Substitutions in a nanobody designed against ThiS

The target is the thiamine biosynthesis protein ThiS from Chlorobiales.

Target sequence: MTNQITLNGKVLPIERELTVVEFLRQQNISPDEKGIAIAINEAVINRRAWERVRIKANDRVEIVHATQGG

Starting nanobody, numbered sequentially along the chain: EVQLAESGGGLVEPGGSLRLSCAASGRILGINAMGWGRQAPGKQRELVATIFSSGALYYVDSVKGRFTISRDNAKNTVYLQMNSLKPEDTAVYYCNALVQLSPGQSRLSWGQGTQVTVSS

Here is the predicted structure of the unmutated complex.
Amino acid sequence: MTNQITLNGKVLPIERELTVVEFLRQQNISPDEKGIAIAINEAVINRRAWERVRIKANDRVEIVHATQGG
Amino acid sequence: EVQLAESGGGLVEPGGSLRLSCAASGRILGINAMGWGRQAPGKQRELVATIFSSGALYYVDSVKGRFTISRDNAKNTVYLQMNSLKPEDTAVYYCNALVQLSPGQSRLSWGQGTQVTVSS
Repeated sequence: MTNQITLNGKVLPIERELTVVEFLRQQNISPDEKGIAIAINEAVINRRAWERVRIKANDRVEIVHATQGG
Repeated sequence: EVQLAESGGGLVEPGGSLRLSCAASGRILGINAMGWGRQAPGKQRELVATIFSSGALYYVDSVKGRFTISRDNAKNTVYLQMNSLKPEDTAVYYCNALVQLSPGQSRLSWGQGTQVTVSS
């Protein structure tokens, strides 16, 4: 697989580079939720940068997302 | 199963300090992140601070410069030092951990919560 990332240790395909906002929407996470923290390659990505910072092949992505109880 | 045990909450005056701690135990392959969320009555739970396994630190903007998260890897314990507390920090504070249950499978677990009340 030439285009893949890890998300919280899980390998995922990525068809193209995505902004953090685009990636969150693919994960069915609204970028406006307050319960989201993201690191890419050991660097926390400030929410102000989510529209321009891109996730690309071989990135290590870590997300903590508070979910509503079930 | 993972168990998260919080302590350190209480009643404090504005400008005061509290230190929360939370220990993770149980059958754990690894912990990708540990941290704290909080929920005030009538509001959504928000993430307050997170420490990732990489060492990267997240803080919500409203607590930057006042709160410090740290971790004792040997004890699987996370701490939240809360300084310069304000009435708007009043909430139930929940420990969380993003635990690896199996290869490629992670789950965010939450503790039972500890009340922090900032009032004069």

All structures and binding outcomes here are computed predictions, not measurements.

Q: Step 1 makes the substitution Ser53His in the binder's CDR2. How does it compare with the starting design, the initial reference?

A: It is predicted to be neutral. Ser53 only grazes the target's Glu62, and histidine does the same. The larger ring appears to be accommodated without finding anything useful to do. The reference is unchanged.

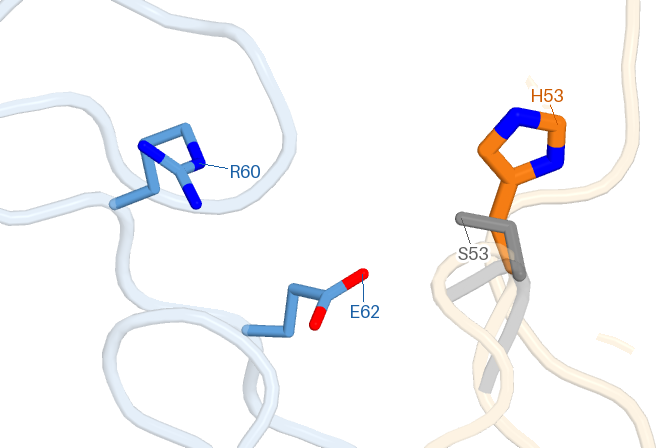
Ser53His near the target's Arg60 and Glu62, with the old side chain in gray, the new one in orange and target residues in blue. Dashes in these pictures mark polar contacts in a single prediction; some don't hold up in repeat predictions, and the text doesn't count them.

Q: Step 2 tries Ser54Lys at the next CDR2 position. What happens?

A: There is no appreciable predicted gain or loss. Ser54 lies against Glu42 in a target loop. Lysine keeps that contact but forms no salt bridge, despite its opposite charge, while the binder's Tyr58 loses touch with the target's Val44. Placing a positive charge near an acid does not guarantee that they pair. Ser54 stays.

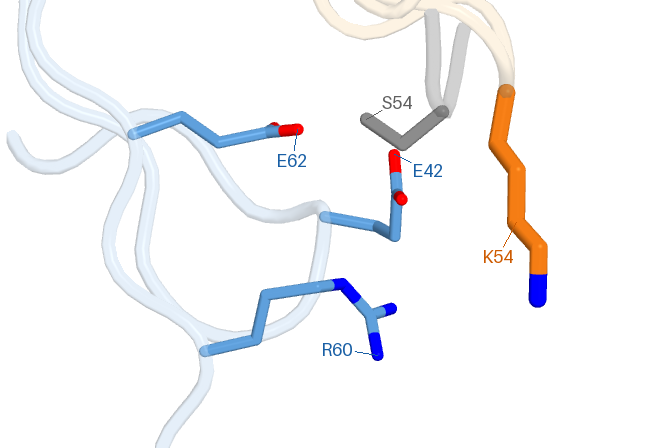
Ser54Lys with the target's Glu42, Arg60 and Glu62.

Q: Step 3 combines changes in CDR1 and CDR2, Ala33Ser/Ser53Arg. How does the pair fare?

A: The pair gives a predicted gain and becomes the reference. Direct contacts explain little: residue 33 only brushes the target's Val64 before and after, and residue 53 remains at the fringe of Glu62. Arginine may suit this acidic neighbourhood, but neither substitution is tested alone, so neither can take the credit. In the new reference, the binder's unchanged Ser54 hydrogen-bonds to Glu62 through both backbone and side chain, which it does not do in the starting design.

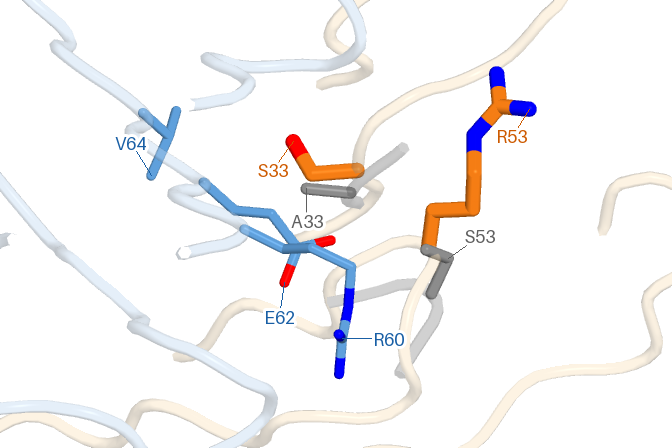
Ala33Ser/Ser53Arg with the target's Arg60, Glu62 and Val64.

Q: What does Tyr58Ala, in CDR2, do in step 4?

A: It causes a large predicted loss and is discarded. Tyr58 spans the target's Ala37, on a strand, and Val44, in a loop. Alanine still meets Val44 but no longer reaches Ala37. These small nonpolar side chains probably need a broad partner to cover them, and a methyl group supplies little of the ring's surface.

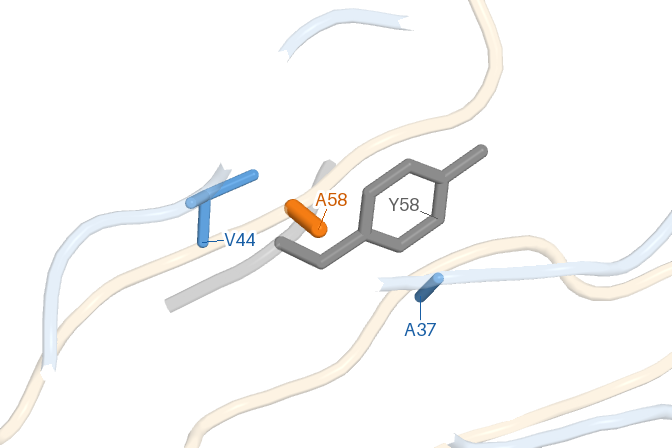
Tyr58Ala with the target's Ala37 and Val44.

Q: Step 5 turns to CDR3 with Leu108Trp. What is the result?

A: The variant is inferior by the score, so leucine stays. Leu108 rests on the target's Val64 and Ala66, where a strand runs into a loop. Tryptophan keeps Val64 but gives up Ala66, and a new contact between the binder's Phe52 and the target's Ile38 does not compensate. The double ring may be too large or awkwardly shaped to sit on both residues.

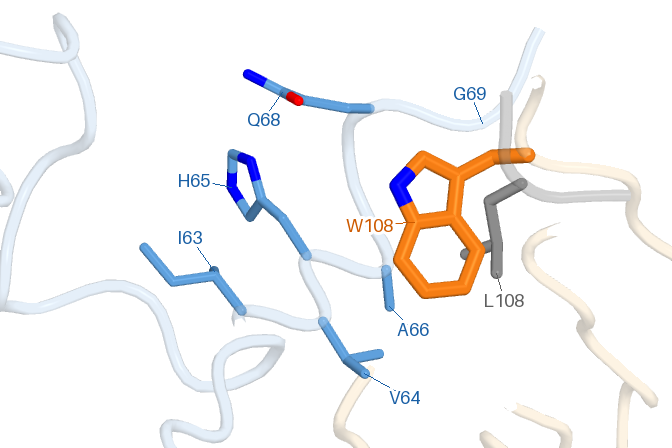
Leu108Trp beside the target's Ile63 to Ala66, Gln68 and Gly69.

Q: Step 6 revisits CDR1 with Ser33Pro. How does it compare with the reference?

A: Proline is predicted to be deleterious and is not kept. It sits more firmly against the target's Val64 than serine does, and the binder's Phe52 picks up the target's Ile38, so the contacts do not account for the loss. Proline restricts the backbone and removes an amide hydrogen, which may strain the binder here.

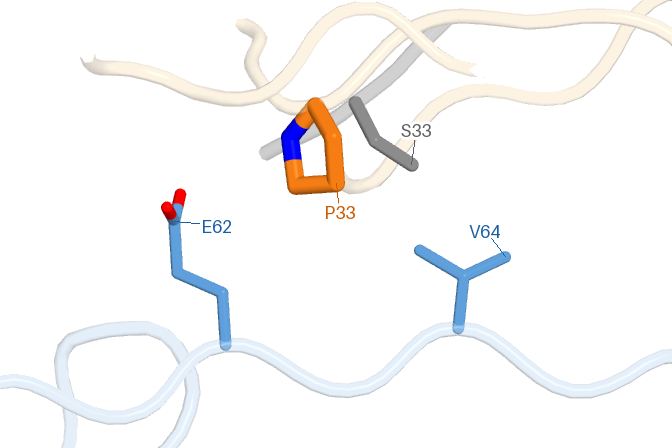
Ser33Pro with the target's Glu62 and Val64.

Q: Step 7 pairs a CDR2 change with a CDR3 change, Leu57Phe/Leu108Gly. What follows?

A: A large predicted loss follows, and both are dropped. Residue 57 only skims the target's Val44, whether it is leucine or phenylalanine. At 108, glycine has no side chain to cover Val64 and Ala66, and it holds no lasting contact with the target. That lost nonpolar packing is the likelier cause, although the pairing leaves the share of Phe57 unknown.

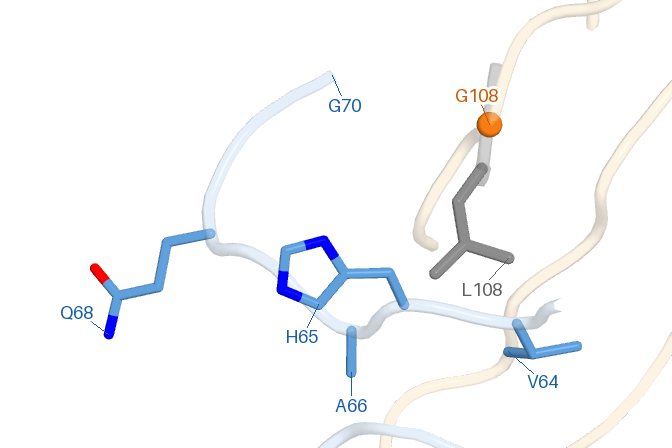
Leu108Gly beside the target's Val64, His65, Ala66, Gln68 and Gly70.

Q: In step 8 the CDR2 substitution is Ser54Asn. How does it score?

A: It is far inferior by the score, and serine stays. Ser54 lies against the target's Glu42 and hydrogen-bonds to Glu62. Asparagine keeps the Glu42 contact and bonds to that residue's backbone, but loses the bonds to Glu62. Elsewhere, the binder's Phe52 leaves the target's Ala37, while framework Arg45 meets Ala66.

Serine's short hydroxyl side chain seems to link CDR2 to Glu62 in a way the longer amide cannot. This would also fit the neutral result for lysine in step 2, where the reference had no such bonds to lose.

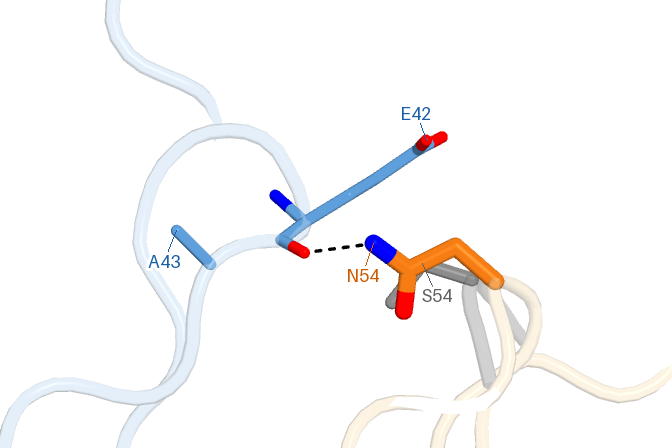
Ser54Asn with the target's Glu42 and Ala43, the old binder laid onto the new pose.

Q: Step 9 tests Ser54Asp at the same site. What is predicted?

A: Aspartate is predicted to be strongly deleterious and is set aside. The variant cannot be placed reliably on the target, so its contacts are unknown. A plausible reason is that it replaces a hydrogen-bond donor with a negative charge next to the target's Glu42 and Glu62, both negative themselves.

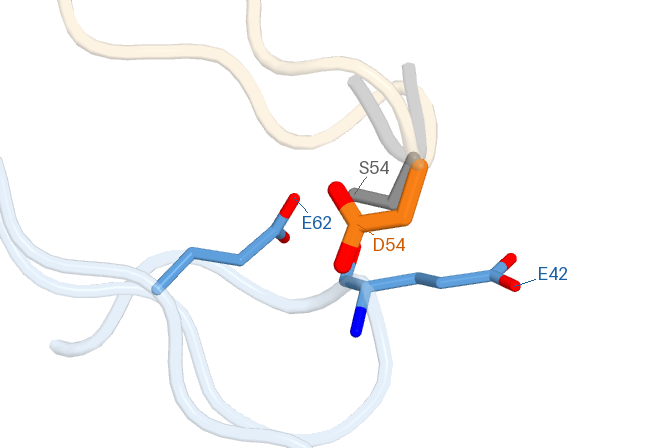
Ser54Asp with the target's Glu42 and Glu62, the variant laid onto the earlier design's pose.

Q: Step 10 makes two CDR2 substitutions, Thr50Ser/Ser54Gly. What is their effect?

A: Together they give a predicted loss, leaving the reference as it is. Thr50 touches the target's Val64, but serine, a methyl group smaller, makes no stable contact. Gly54 loses the hydrogen bonds to Glu62 and only brushes Glu42. The binder's Phe52 also parts from the target's Ala37. Each substitution removes an interaction, and either or both could be responsible.

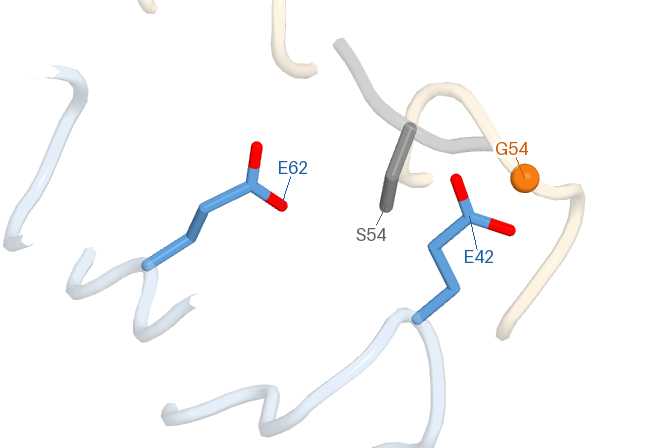
Ser54Gly with the target's Glu42 and Glu62.

Q: Step 11 introduces Phe52Gly/Leu98Arg, in CDR2 and CDR3. How does the design respond?

A: It is much inferior by the score, and neither change is carried forward. No dependable binding arrangement emerges. In the reference, Phe52 lies across the target's strands, touching Ala37, Ala39, Glu62, Ile63 and Val64, whereas Leu98 only grazes Asn8 and Ile63. Removing the ring probably empties the centre of the interface, though a bulky, charged Arg98 could do harm of its own.

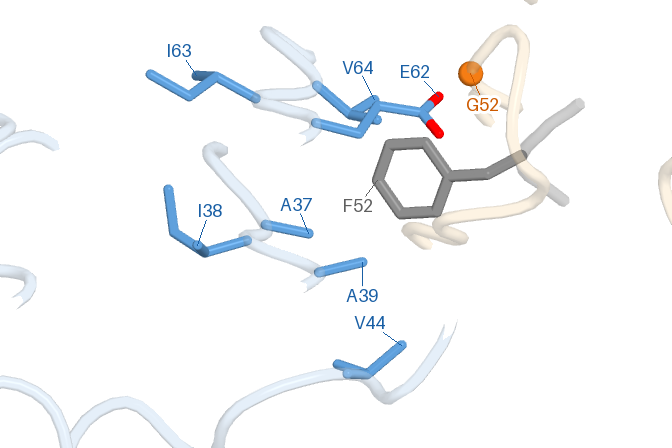
Phe52Gly with the target's Ala37, Ile38, Ala39, Val44, Glu62, Ile63 and Val64.

Q: What comes of Ser54Asp/Tyr58Phe, both in CDR2, in step 12?

A: The predicted loss is large, and the pair is rejected. The binder shifts on the target. Asp54 still touches the target's Glu42 and forms a salt bridge with Arg60, but the hydrogen bonds to Glu62 are gone. Phe58 covers Ala37 and Val44 as tyrosine does. Aspartate alone gives a large predicted loss in step 9, so it is the likely cause here, even with its new salt bridge. Whether Tyr58 needs its hydroxyl remains open.

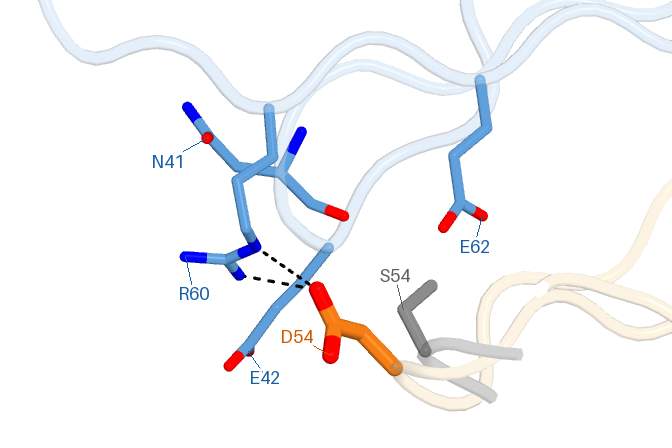
Ser54Asp with the target's Asn41, Glu42, Arg60 and Glu62.

Q: Step 13 tries Ala56Arg in CDR2. How does it fare?

A: Arginine is predicted to be highly deleterious, so alanine stays. Ala56 sits against the target's Glu42, which might seem to invite a positive charge, yet the variant has no trustworthy placement on the target. The likely difficulty is space: a snug site for a methyl group may have no room for arginine.

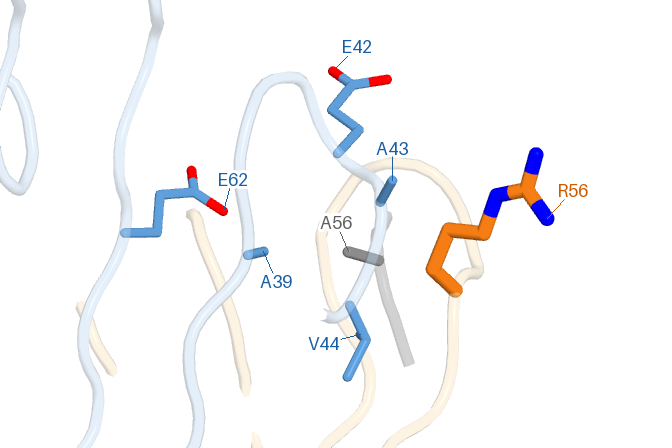
Ala56Arg with the target's Ala39, Glu42, Ala43, Val44 and Glu62.

Q: Step 14 changes CDR2 with Arg53Val/Tyr58Met. What is the outcome?

A: This is a large predicted loss, and the reference stands. The modelled complex is too uncertain to yield contacts. Valine removes the positive charge near the target's Glu62, and methionine replaces the flat ring over Ala37 and Val44 with a flexible chain. Step 4 makes the missing ring a reasonable suspect, but the two effects cannot be separated.

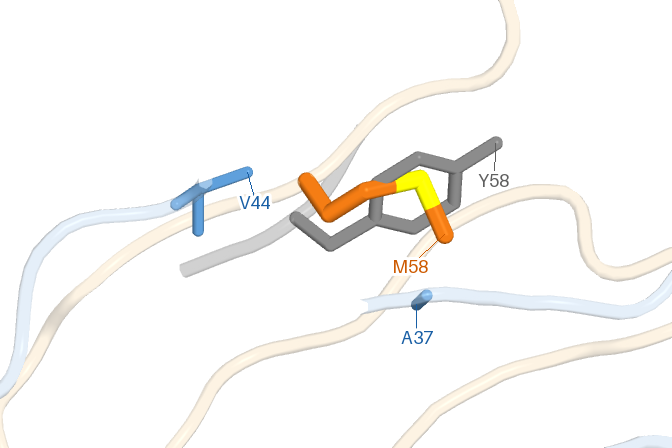
Tyr58Met with the target's Ala37 and Val44.

Q: Step 15 makes the CDR3 substitution Arg107His. What does it do?

A: Histidine is predicted to be beneficial and joins Ser33 and Arg53 in the new reference. Neither arginine nor histidine at 107 keeps a persistent contact with the target, so the contacts offer no explanation. An indirect effect on the shape or charge of CDR3 is possible.

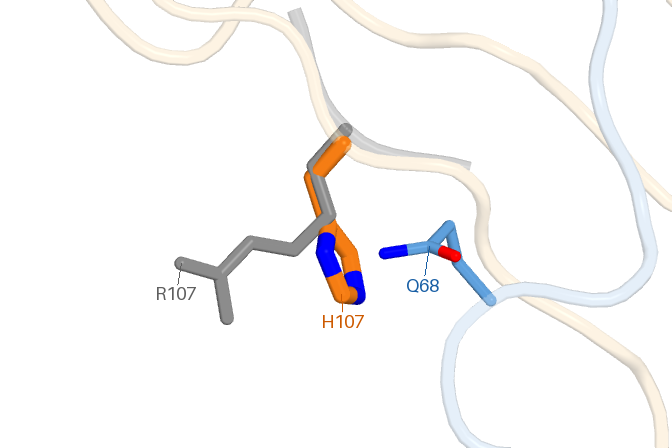
Arg107His with the target's Gln68.

Q: Step 16 tests the neighbouring CDR3 position with Leu108Phe. How does it compare?

A: It is superior by the score and becomes the reference. Phenylalanine keeps leucine's contacts with the target's Val64 and Ala66, and the binder's framework Trp110 gains a hydrogen bond to the backbone of the target's Thr67. A single ring may cover this patch more fully than leucine while still reaching Ala66, which tryptophan and glycine both lose. Those variants were tried before His107 was in place, so the comparison is not exact.

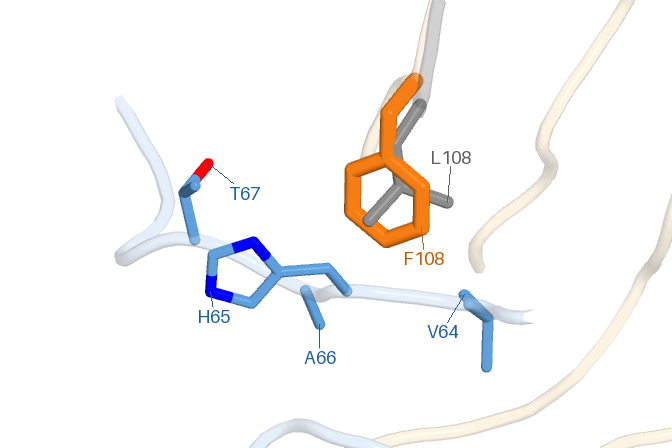
Leu108Phe with the target's Val64, His65, Ala66 and Thr67.

The best design overall carries Ala33Ser/Ser53Arg/Arg107His/Leu108Phe. It shows a large predicted gain over the start, and its interface is modelled with confidence.

Final sequence: EVQLAESGGGLVEPGGSLRLSCAASGRILGINSMGWGRQAPGKQRELVATIFRSGALYYVDSVKGRFTISRDNAKNTVYLQMNSLKPEDTAVYYCNALVQLSPGQSHFSWGQGTQVTVSS

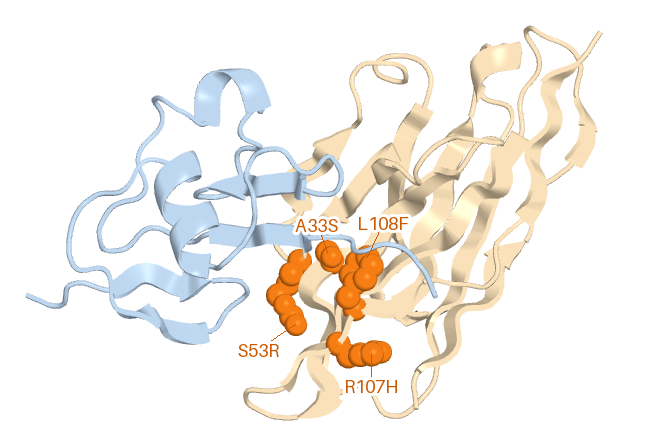
The whole final complex, with the target in pale blue, the binder in pale orange and side chains that differ from the start as orange spheres.

For this target, the predictions favor aromatic cover over a surface of small nonpolar residues. The binder's Phe52 lies centrally on Ala37, Ala39, Ile63 and Val64, Tyr58 spans Ala37 and Val44, and Phe108 covers Val64 and Ala66, with Thr50 also meeting Val64. Beside the target's acidic Glu42 and Glu62, they favor small residues: serine at 54 to hydrogen-bond with Glu62, and alanine at 56. Arg53 adds a backbone hydrogen bond to Glu62 in the final model, although its predicted benefit is seen only together with Ser33. His107 is favored without a direct contact.

The binder's framework also takes part, with Leu47 against the target's Gly35, Asp61 in a salt bridge with Arg48 on a helix, and Trp110 at Ala66 and Thr67. No substitution tests these framework positions.

The predictions argue against asparagine or aspartate at 54, arginine at 56, proline at 33, alanine at 58 and tryptophan at 108. Less certainly, since these changes come in pairs, they also argue against removing the side chains at 52 and 108 or trimming Thr50.